# A minibinder against a peptidase S74 domain-containing protein

The surface this binder covers is made mostly of loops, with exposed aromatic rings and prolines flanked by acidic side chains. It belongs to a peptidase S74 domain-containing protein from Pseudomonadota, and the 63-residue binder meets it largely through β-strands. All structures and effects on binding described here come from computational predictions, not measurements.

Target sequence: MGWKAVRDHYRIEHFVQVTSDGICIGSPYIHDIIVISADRGEITKRYDPGRGWSRDGLLDRYQSEMDADPFKLAELVAQADGFERSIPVFTYEGGDIIEKRCEELGYPNVTHDGCMQYENTFSPDAGLVRIWAIDSAKAGIEWMADAVEKAERDLADIVGRLSRRKADLEKLTGETANG

Starting binder: MTREELKEIAKKLAKKLRKKGIKAYAFVFSENTFEIFKPDSDFAIFVRLDGDGYKIFVEPKRR

Co-folded model of the target and the binder:
Amino acid sequence: MGWKAVRDHYRIEHFVQVTSDGICIGSPYIHDIIVISADRGEITKRYDPGRGWSRDGLLDRYQSEMDADPFKLAELVAQADGFERSIPVFTYEGGDIIEKRCEELGYPNVTHDGCMQYENTFSPDAGLVRIWAIDSAKAGIEWMADAVEKAERDLADIVGRLSRRKADLEKLTGETANG
Amino acid sequence: MTREELKEIAKKLAKKLRKKGIKAYAFVFSENTFEIFKPDSDFAIFVRLDGDGYKIFVEPKRR
């Protein structure tokens, strides 16, 4: 998939990266101002200055050039990108350590597949990434344990309300609960 | 001032922050604005053309 080819052809000055939504043009503040589908090579999210937004000549130009020749856009998305360097870098997804390749290490660079190299999840040191992954899993366990504890308290409260209702009825009808 | 001059100002500000140990990187936000992104902060810094010069302002990150 040709995210680099798209960036270079349209002389895109904004940051270009690839997400599950496709090729994203934007900045860290708004990463997906324009989105191009990886599957169809077409714009799926458009820059819209809308109410309260300043017009931007760069974003307007990118969209205008893409709209002027949709076949060219699709061709660029479909082609394979060329890279001058292939440096191994690691990240994690849950319990999996994932190796990727990049032209330059560190933030704000992307991998060959267009993934942003966030400083807290990417490193050329696989051992460090494993430590981060373990720390992340531990934090997730703590968060879920707290959520379970809250759910247990909520359940106990509901059970208590039910018991009170039964006692109220017993008092009104003279019935004695057995057990 | 020109957009290229603004770009250099944004890069210099980001570099100055990095020399102080603060992770900071300049990005294009628009034709007249650069974002200085700080990964460890809840705020983004913006450097925008304003008249013959520029202004700096801060926005909470979108989340």
């Amino acid at each position: 998939m040709g995210w680099k080819a798209v960036r270079d052809h349209y002389r895109i000055e904004h940051f270009v990266q690839v997400t599950s939504d496709g090729i994203c043009i934007g900045s860290p503040y708004i990463h997906d101002i324009i989105v191009i589908s990886a599957d169809r090579g077409e714009i799926t999210k458009r820059y819209d200055p809308g109410r309260g937004w300043s017009r931007d000549g760069l974003l307007d130009r990118y969209q205008s050039e893409m709209d002027a020749d949709p076949f060219k856009l699709a061709e660029l998305v479909a082609q394979a990108d060329g890279f001058e360097r292939s440096i191994p870098v690691f990240t994690y997804e849950g319990g999996d350590i994932i190796e990727k390749r990049c032209e330059e290490l560190g933030y704000p660079n992307v991998t060959h597949d267009g993934c942003m190299q966030y400083e807290n999840t990417f490193s050329p040191d696989a051992g460090l990434v494993r430590i981060w992954a373990i720390d992340s899993a531990k934090a997730g366990i703590e968060w879920m344990a707290d959520a379970v504890e809250k759910a247990e308290r909520d359940l106990a409260d509901i059970v208590g309300r039910l018991s009170r209702r039964k006692a109220d009825l017993e008092k009104l009808t003279g019935e004695t609960a057995n057990g | 001032m020109t957009r290229e001059e603004l770009k250099e100002i944004a890069k210099k500000l980001a570099k100055k922050l990095r020399k102080k140990g603060i992770k900071a990187y300049a990005f294009v936000f628009s034709e007249n604005t650069f974002e200085i992104f700080k990964p460890d902060s809840d705020f983004a810094i913006f450097v925008r053309l304003d008249g013959d010069g520029y202004k700096i302002f801060v926005e909470p990150k979108r989340r």

In the starting model, the binder's first strand ran past the target's Glu13, His14, Phe15, Pro28, Tyr107 and Pro108, while several binder strands gathered around target Tyr29. Each mutant was made from the running best and compared with it.

## 1. Phe27Tyr

Predicted binding was reduced. On the binder's first strand, Phe27 had nestled among target Phe15, Pro28, Tyr107 and Pro108. Tyrosine lost Tyr107, which binder Pro39 touched instead. The added hydroxyl found no hydrogen bond with the target and probably suited this nonpolar patch poorly.

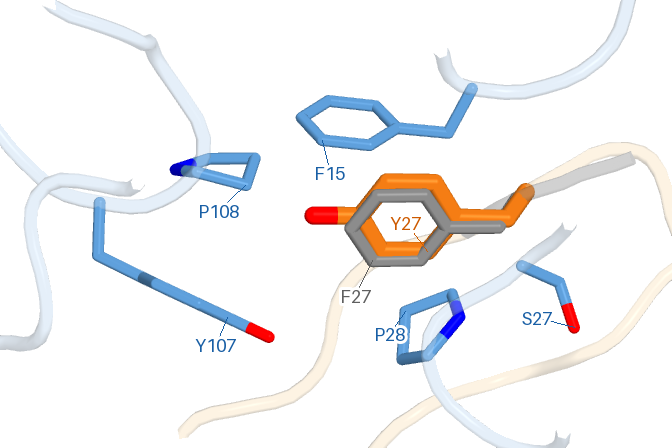
Phe27Tyr near target Phe15, Pro28, Tyr107 and Pro108, with the old side chain gray, the new one orange and target residues blue. Dashes in these pictures mark polar contacts in a single prediction; the text goes by what most predictions agree on, which may be fewer bonds.

## 2. Arg3Asp

This mutant was expected to be a much weaker binder. Arg3, in the binder's first helix, had formed a salt bridge with target Glu13. With aspartate, the binder could not be placed reliably, plausibly because an attraction had become a repulsion.

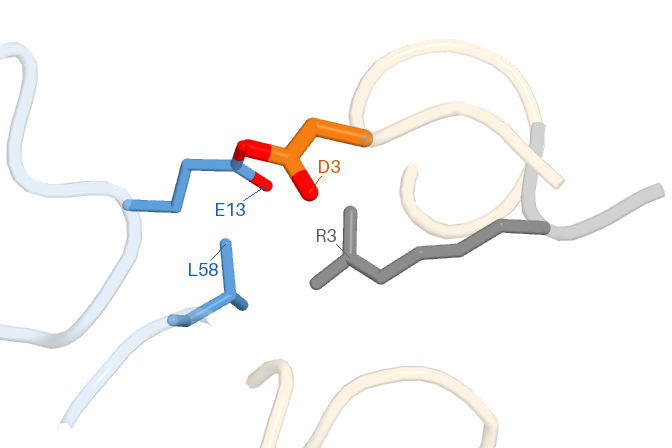
Arg3Asp laid onto the earlier pose, beside target Glu13 and Leu58.

## 3. Phe27Leu

Predicted binding fell sharply, and no dependable pose emerged. Leucine is hydrophobic but lacks the flat face that phenylalanine had offered the target's aromatic rings and prolines, suggesting that shape matters here as well as polarity.

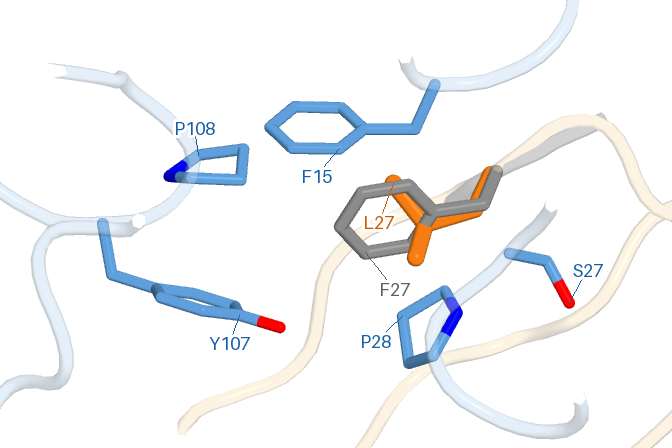
Phe27Leu laid onto the earlier pose, with target Phe15, Pro28, Tyr107 and Pro108.

## 4. Val28Glu

The swap greatly reduced predicted binding. Val28, also on the binder's first strand, had rested against target Glu13 and His14, whereas the mutant's placement was uncertain. Glutamate probably brought negative charge too near Glu13, and it also favors a strand less than valine does.

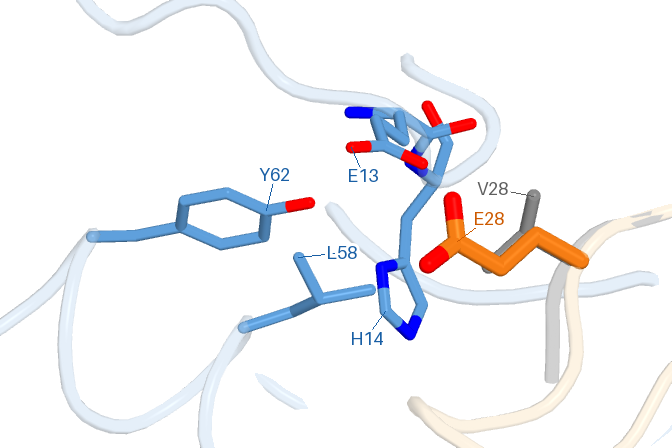
Val28Glu laid onto the earlier pose, near target Glu13, His14 and Leu58.

## 5. Phe37Ile

A much weaker binder was predicted. From the binder's second strand, Phe37 had spanned target Pro28 and Tyr107. Isoleucine reached only Pro28, so the ring's length and breadth seem to have been needed to cover this surface.

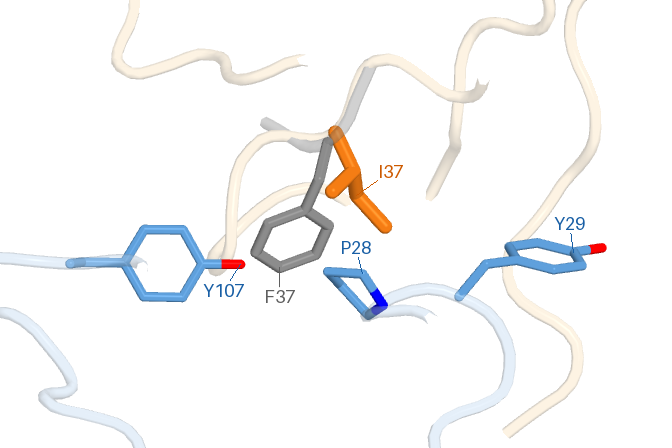
Phe37Ile with target Pro28, Tyr29 and Tyr107.

## 6. Phe27Trp

Predicted binding was greatly reduced, leaving no trustworthy model of the complex. Tryptophan is aromatic, but its double ring may have been too bulky for the space among target Phe15, Pro28, Tyr107 and Pro108. Alongside tyrosine and leucine, this pointed to a close fit for phenylalanine.

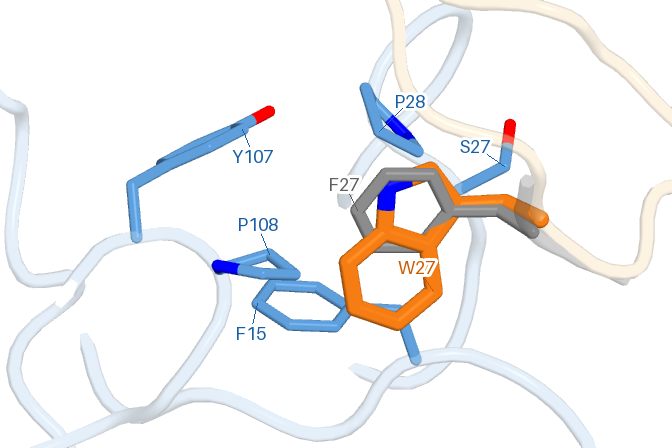
Phe27Trp with target Phe15, Pro28, Tyr107 and Pro108.

## 7. Ala44Val

Predicted binding improved, and this mutant became the running best. On the binder's third strand, alanine and valine both touched target Tyr29, but valine offers more nonpolar surface and suits a strand better, either of which may have helped. Binder Phe37 now reached Tyr29 too, and Pro39 met target Tyr107. Meanwhile, binder Ser30, Glu35 and Glu59 drew away from target Asp56, Pro28 and Tyr29, respectively.

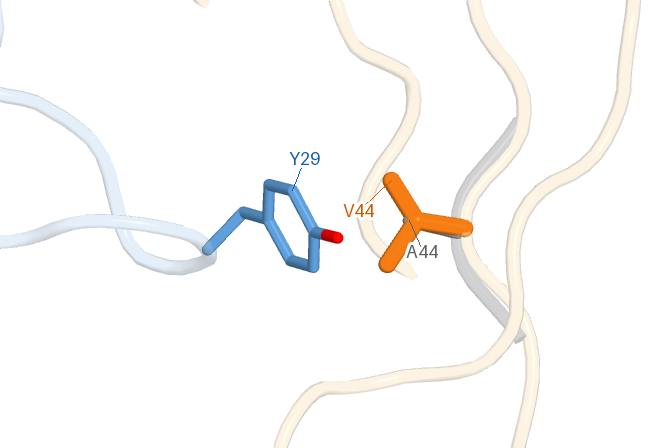
Ala44Val beside target Tyr29.

## 8. Phe29Val

This mutant was expected to be a weaker binder. The binder's Phe29, on its first strand, had made a backbone hydrogen bond to target His14 and lain against target Tyr29 and Ile30. Valine kept the bond and Ile30 but lost Tyr29, as did binder Arg62. New contacts from binder Arg3, Phe46 and Lys61 apparently did not make up for the missing ring.

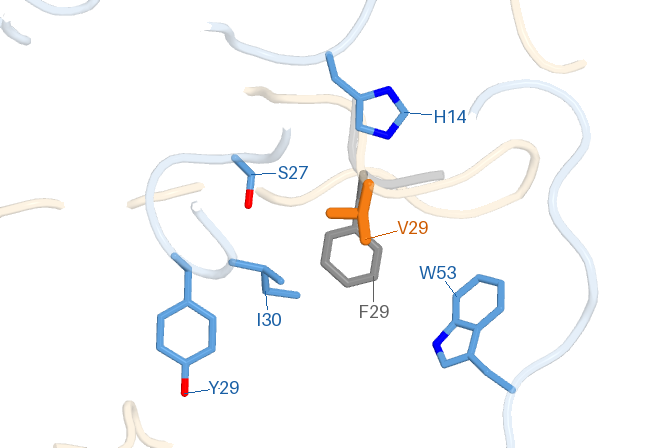
Phe29Val with target His14, Tyr29, Ile30 and Trp53.

## 9. Phe29Leu

Here predicted binding dropped steeply. Like valine, leucine held target His14 and Ile30 and lost Tyr29. It also reached target Trp53, while binder Glu31, Lys61 and Arg62 gained contacts. Both swaps suggested a preference for the aromatic ring, though the contacts did not explain why leucine fared worse.

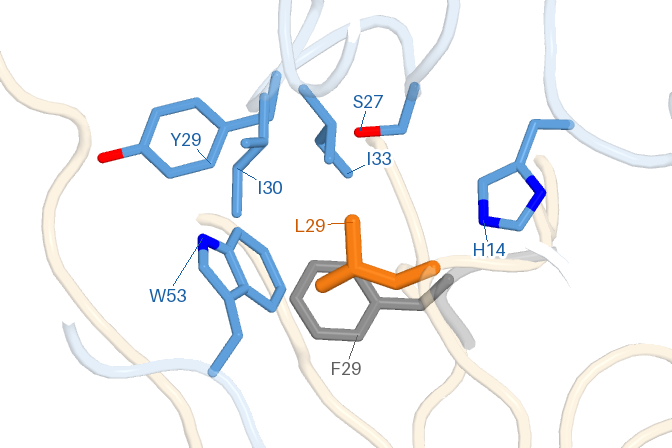
Phe29Leu with target His14, Tyr29, Ile30 and Trp53.

## 10. Lys23Ile

A stronger binder was predicted, and the swap joined Ala44Val in the running best. Lys23, in a binder loop, had formed a salt bridge with target Glu119. Isoleucine gave that up but lay against both Glu119 and Asn120. Binder Tyr25 settled against target Tyr118 and Glu119, and Phe37 also reached Tyr118, although binder Phe29 lost target Tyr29 and Pro39 lost Tyr107. Closer packing at this edge was probably worth more than the charge pair.

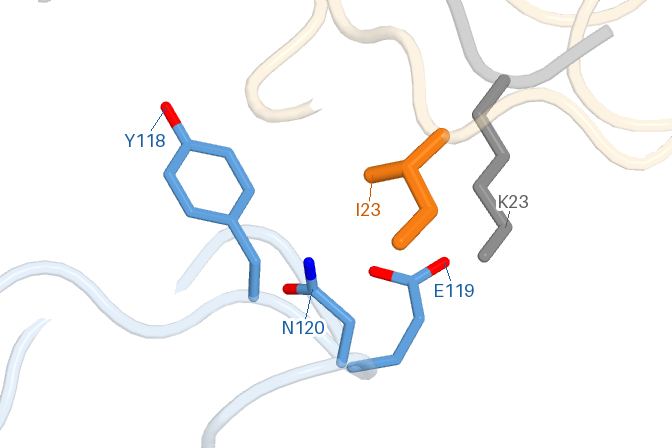
Lys23Ile beside target Tyr118, Glu119 and Asn120.

## 11. Tyr25Ala

Predicted binding was much reduced, and the binder had no convincing placement. From the first strand, Tyr25 had touched target Tyr107, Pro108, Tyr118 and Glu119, and hydrogen-bonded to Glu119. A methyl group offers neither the ring nor the hydroxyl, so their separate contributions could not be distinguished.

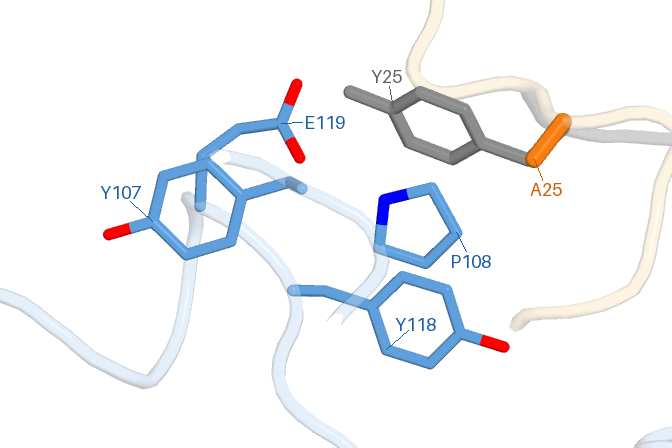
Tyr25Ala laid onto the earlier pose, with target Tyr107, Pro108, Tyr118 and Glu119.

## 12. Glu31Asp

This swap was expected to give a far weaker binder. Despite the like charge nearby, Glu31 in a binder loop had lain against target Asp56 and Leu58, with a backbone hydrogen bond to Asp56 and a hydrogen bond to the backbone of Gly57. Aspartate, probably too short, held no lasting contact. The pose shifted, parting binder Ile23 from target Asn120 and Tyr25 from Glu119.

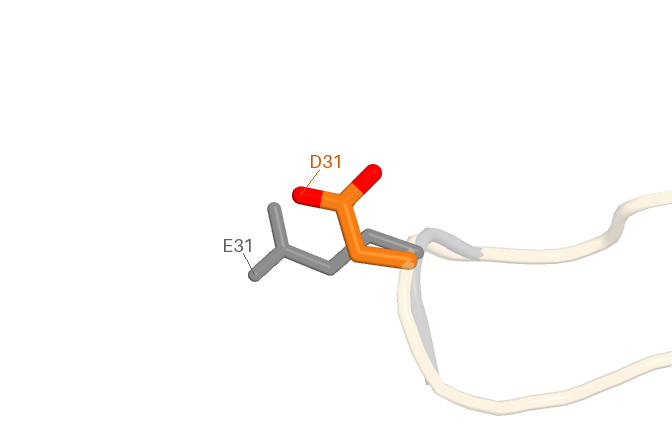
Glu31Asp with the old binder laid onto the new pose and no target residue close enough to draw.

## 13. Arg3Ile

Predicted binding again fell a long way. Isoleucine lost the salt bridge to target Glu13 and made no consistent contact, and binder Pro60 lost its backbone hydrogen bond to target Tyr29. Since a neutral residue fared badly as well as an acidic one, arginine's long, positive side chain seemed valuable in itself.

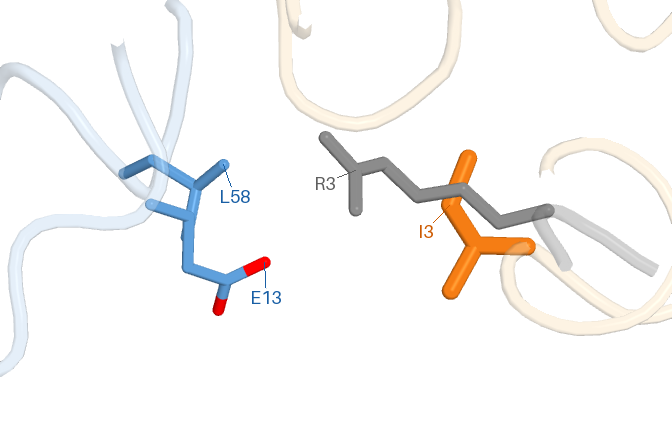
Arg3Ile near target Glu13 and Leu58.

## 14. Asp40Leu

The mutant was expected to be a weaker binder. Asp40, in a binder loop, had hydrogen-bonded to target Asn120. Leucine's side chain cannot do that and found no stable contact, so the swap probably removed a useful polar interaction for nothing in return.

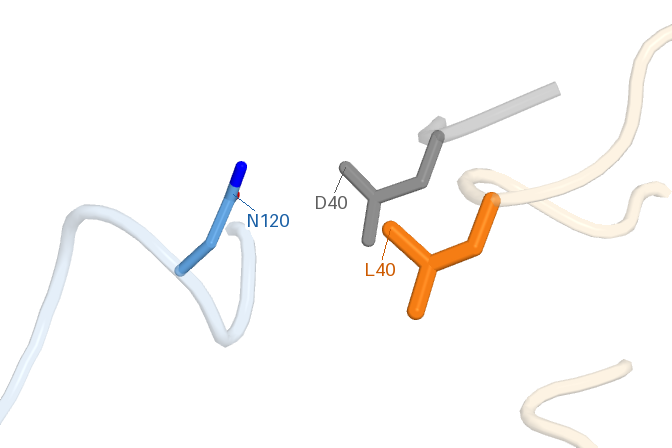
Asp40Leu near target Asn120.

## 15. Glu35Asp

Shortening this side chain reduced predicted binding. From the binder's second strand, Glu35 had touched target Ser27 and Tyr29, hydrogen-bonding to Ser27 and to the Tyr29 backbone. Aspartate kept only the Ser27 bond, suggesting that reach mattered. Binder Phe29 regained target Tyr29, but Pro60 lost its backbone bond to that residue.

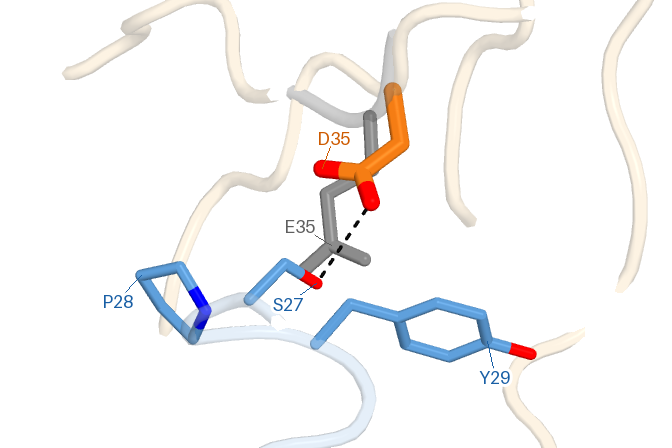
Glu35Asp with target Ser27, Pro28 and Tyr29.

## 16. Pro60Phe

A large reduction in binding was predicted. Pro60, on the binder's fourth strand, had made a backbone hydrogen bond to target Tyr29, whereas phenylalanine made no persistent contact. The binder moved, with Ile23 losing target Asn120 and Tyr25 losing Tyr118 and its bond to Glu119. Proline's rigid ring may have held the backbone in position.

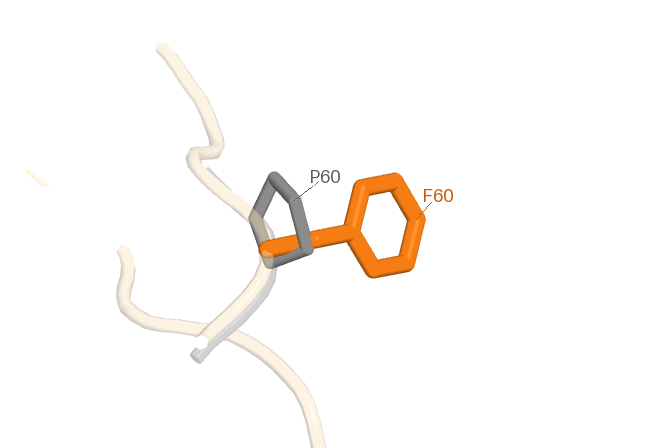
Pro60Phe with the old binder laid onto the new pose and no target residue close enough to draw.

## 17. Arg62Tyr

Predicted binding was essentially unchanged, and the running best was retained. Arg62, in the binder's tail, had only grazed target Tyr29, and tyrosine found no regular partner. Binder Arg63 gained a hydrogen bond to Tyr29 as Lys61 lost contact with it, suggesting an adaptable tail.

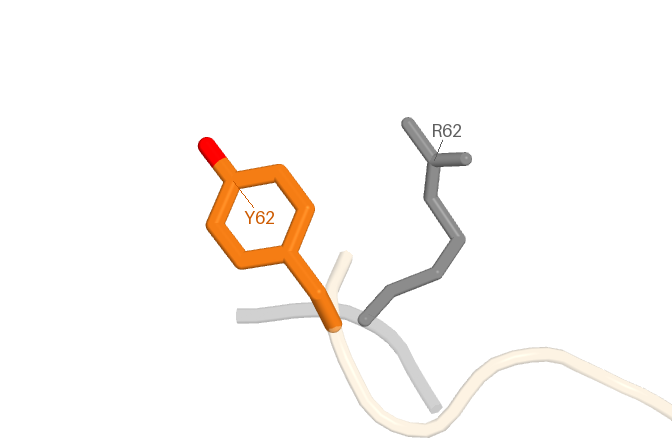
Arg62Tyr, with no target residue close enough to draw.

## What this target wants from a binder

The best design overall carried Lys23Ile + Ala44Val. It was expected to be a much stronger binder than the start, and its interface was modelled with confidence.

Final binder: MTREELKEIAKKLAKKLRKKGIIAYAFVFSENTFEIFKPDSDFVIFVRLDGDGYKIFVEPKRR

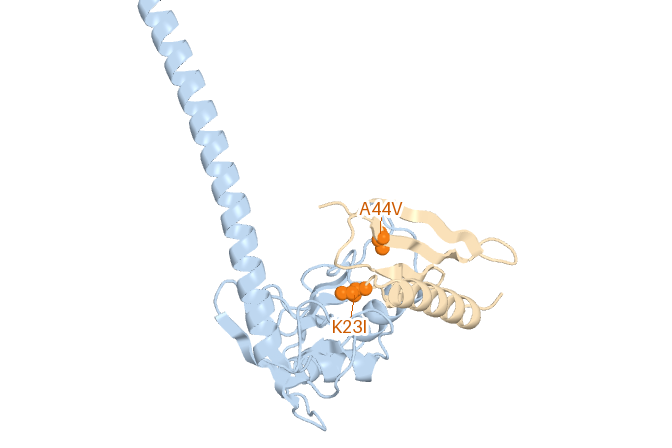
The final complex, with the target pale blue, the binder pale orange and the side chains that differ from the start as orange spheres.

The predictions favored an aromatic center on the binder: Tyr25 against target Tyr107, Pro108, Tyr118 and Glu119; Phe27 against Phe15, Pro28, Pro108 and Met116; Phe29 against Ile30; and Phe37 against Pro28, Tyr29 and Tyr118. Around it they favored β-branched hydrophobic side chains, with binder Ile23 beside target Glu119 and Asn120, Val28 beside Glu13 and His14, and Val44 against Tyr29.

The preferred polar contacts paired binder Arg3 with target Glu13 and Asp40 with Asn120, and used the full reach of glutamate at binder positions 31 and 35. Binder Pro60 was worth keeping for its backbone bond to target Tyr29, while position 62 tolerated tyrosine.

The predictions argued against trading the binder's central rings for aliphatic side chains, enlarging Phe27, shortening Glu31 or Glu35, placing an acid near target Glu13, or putting a hydrophobic residue at binder position 3 or 40.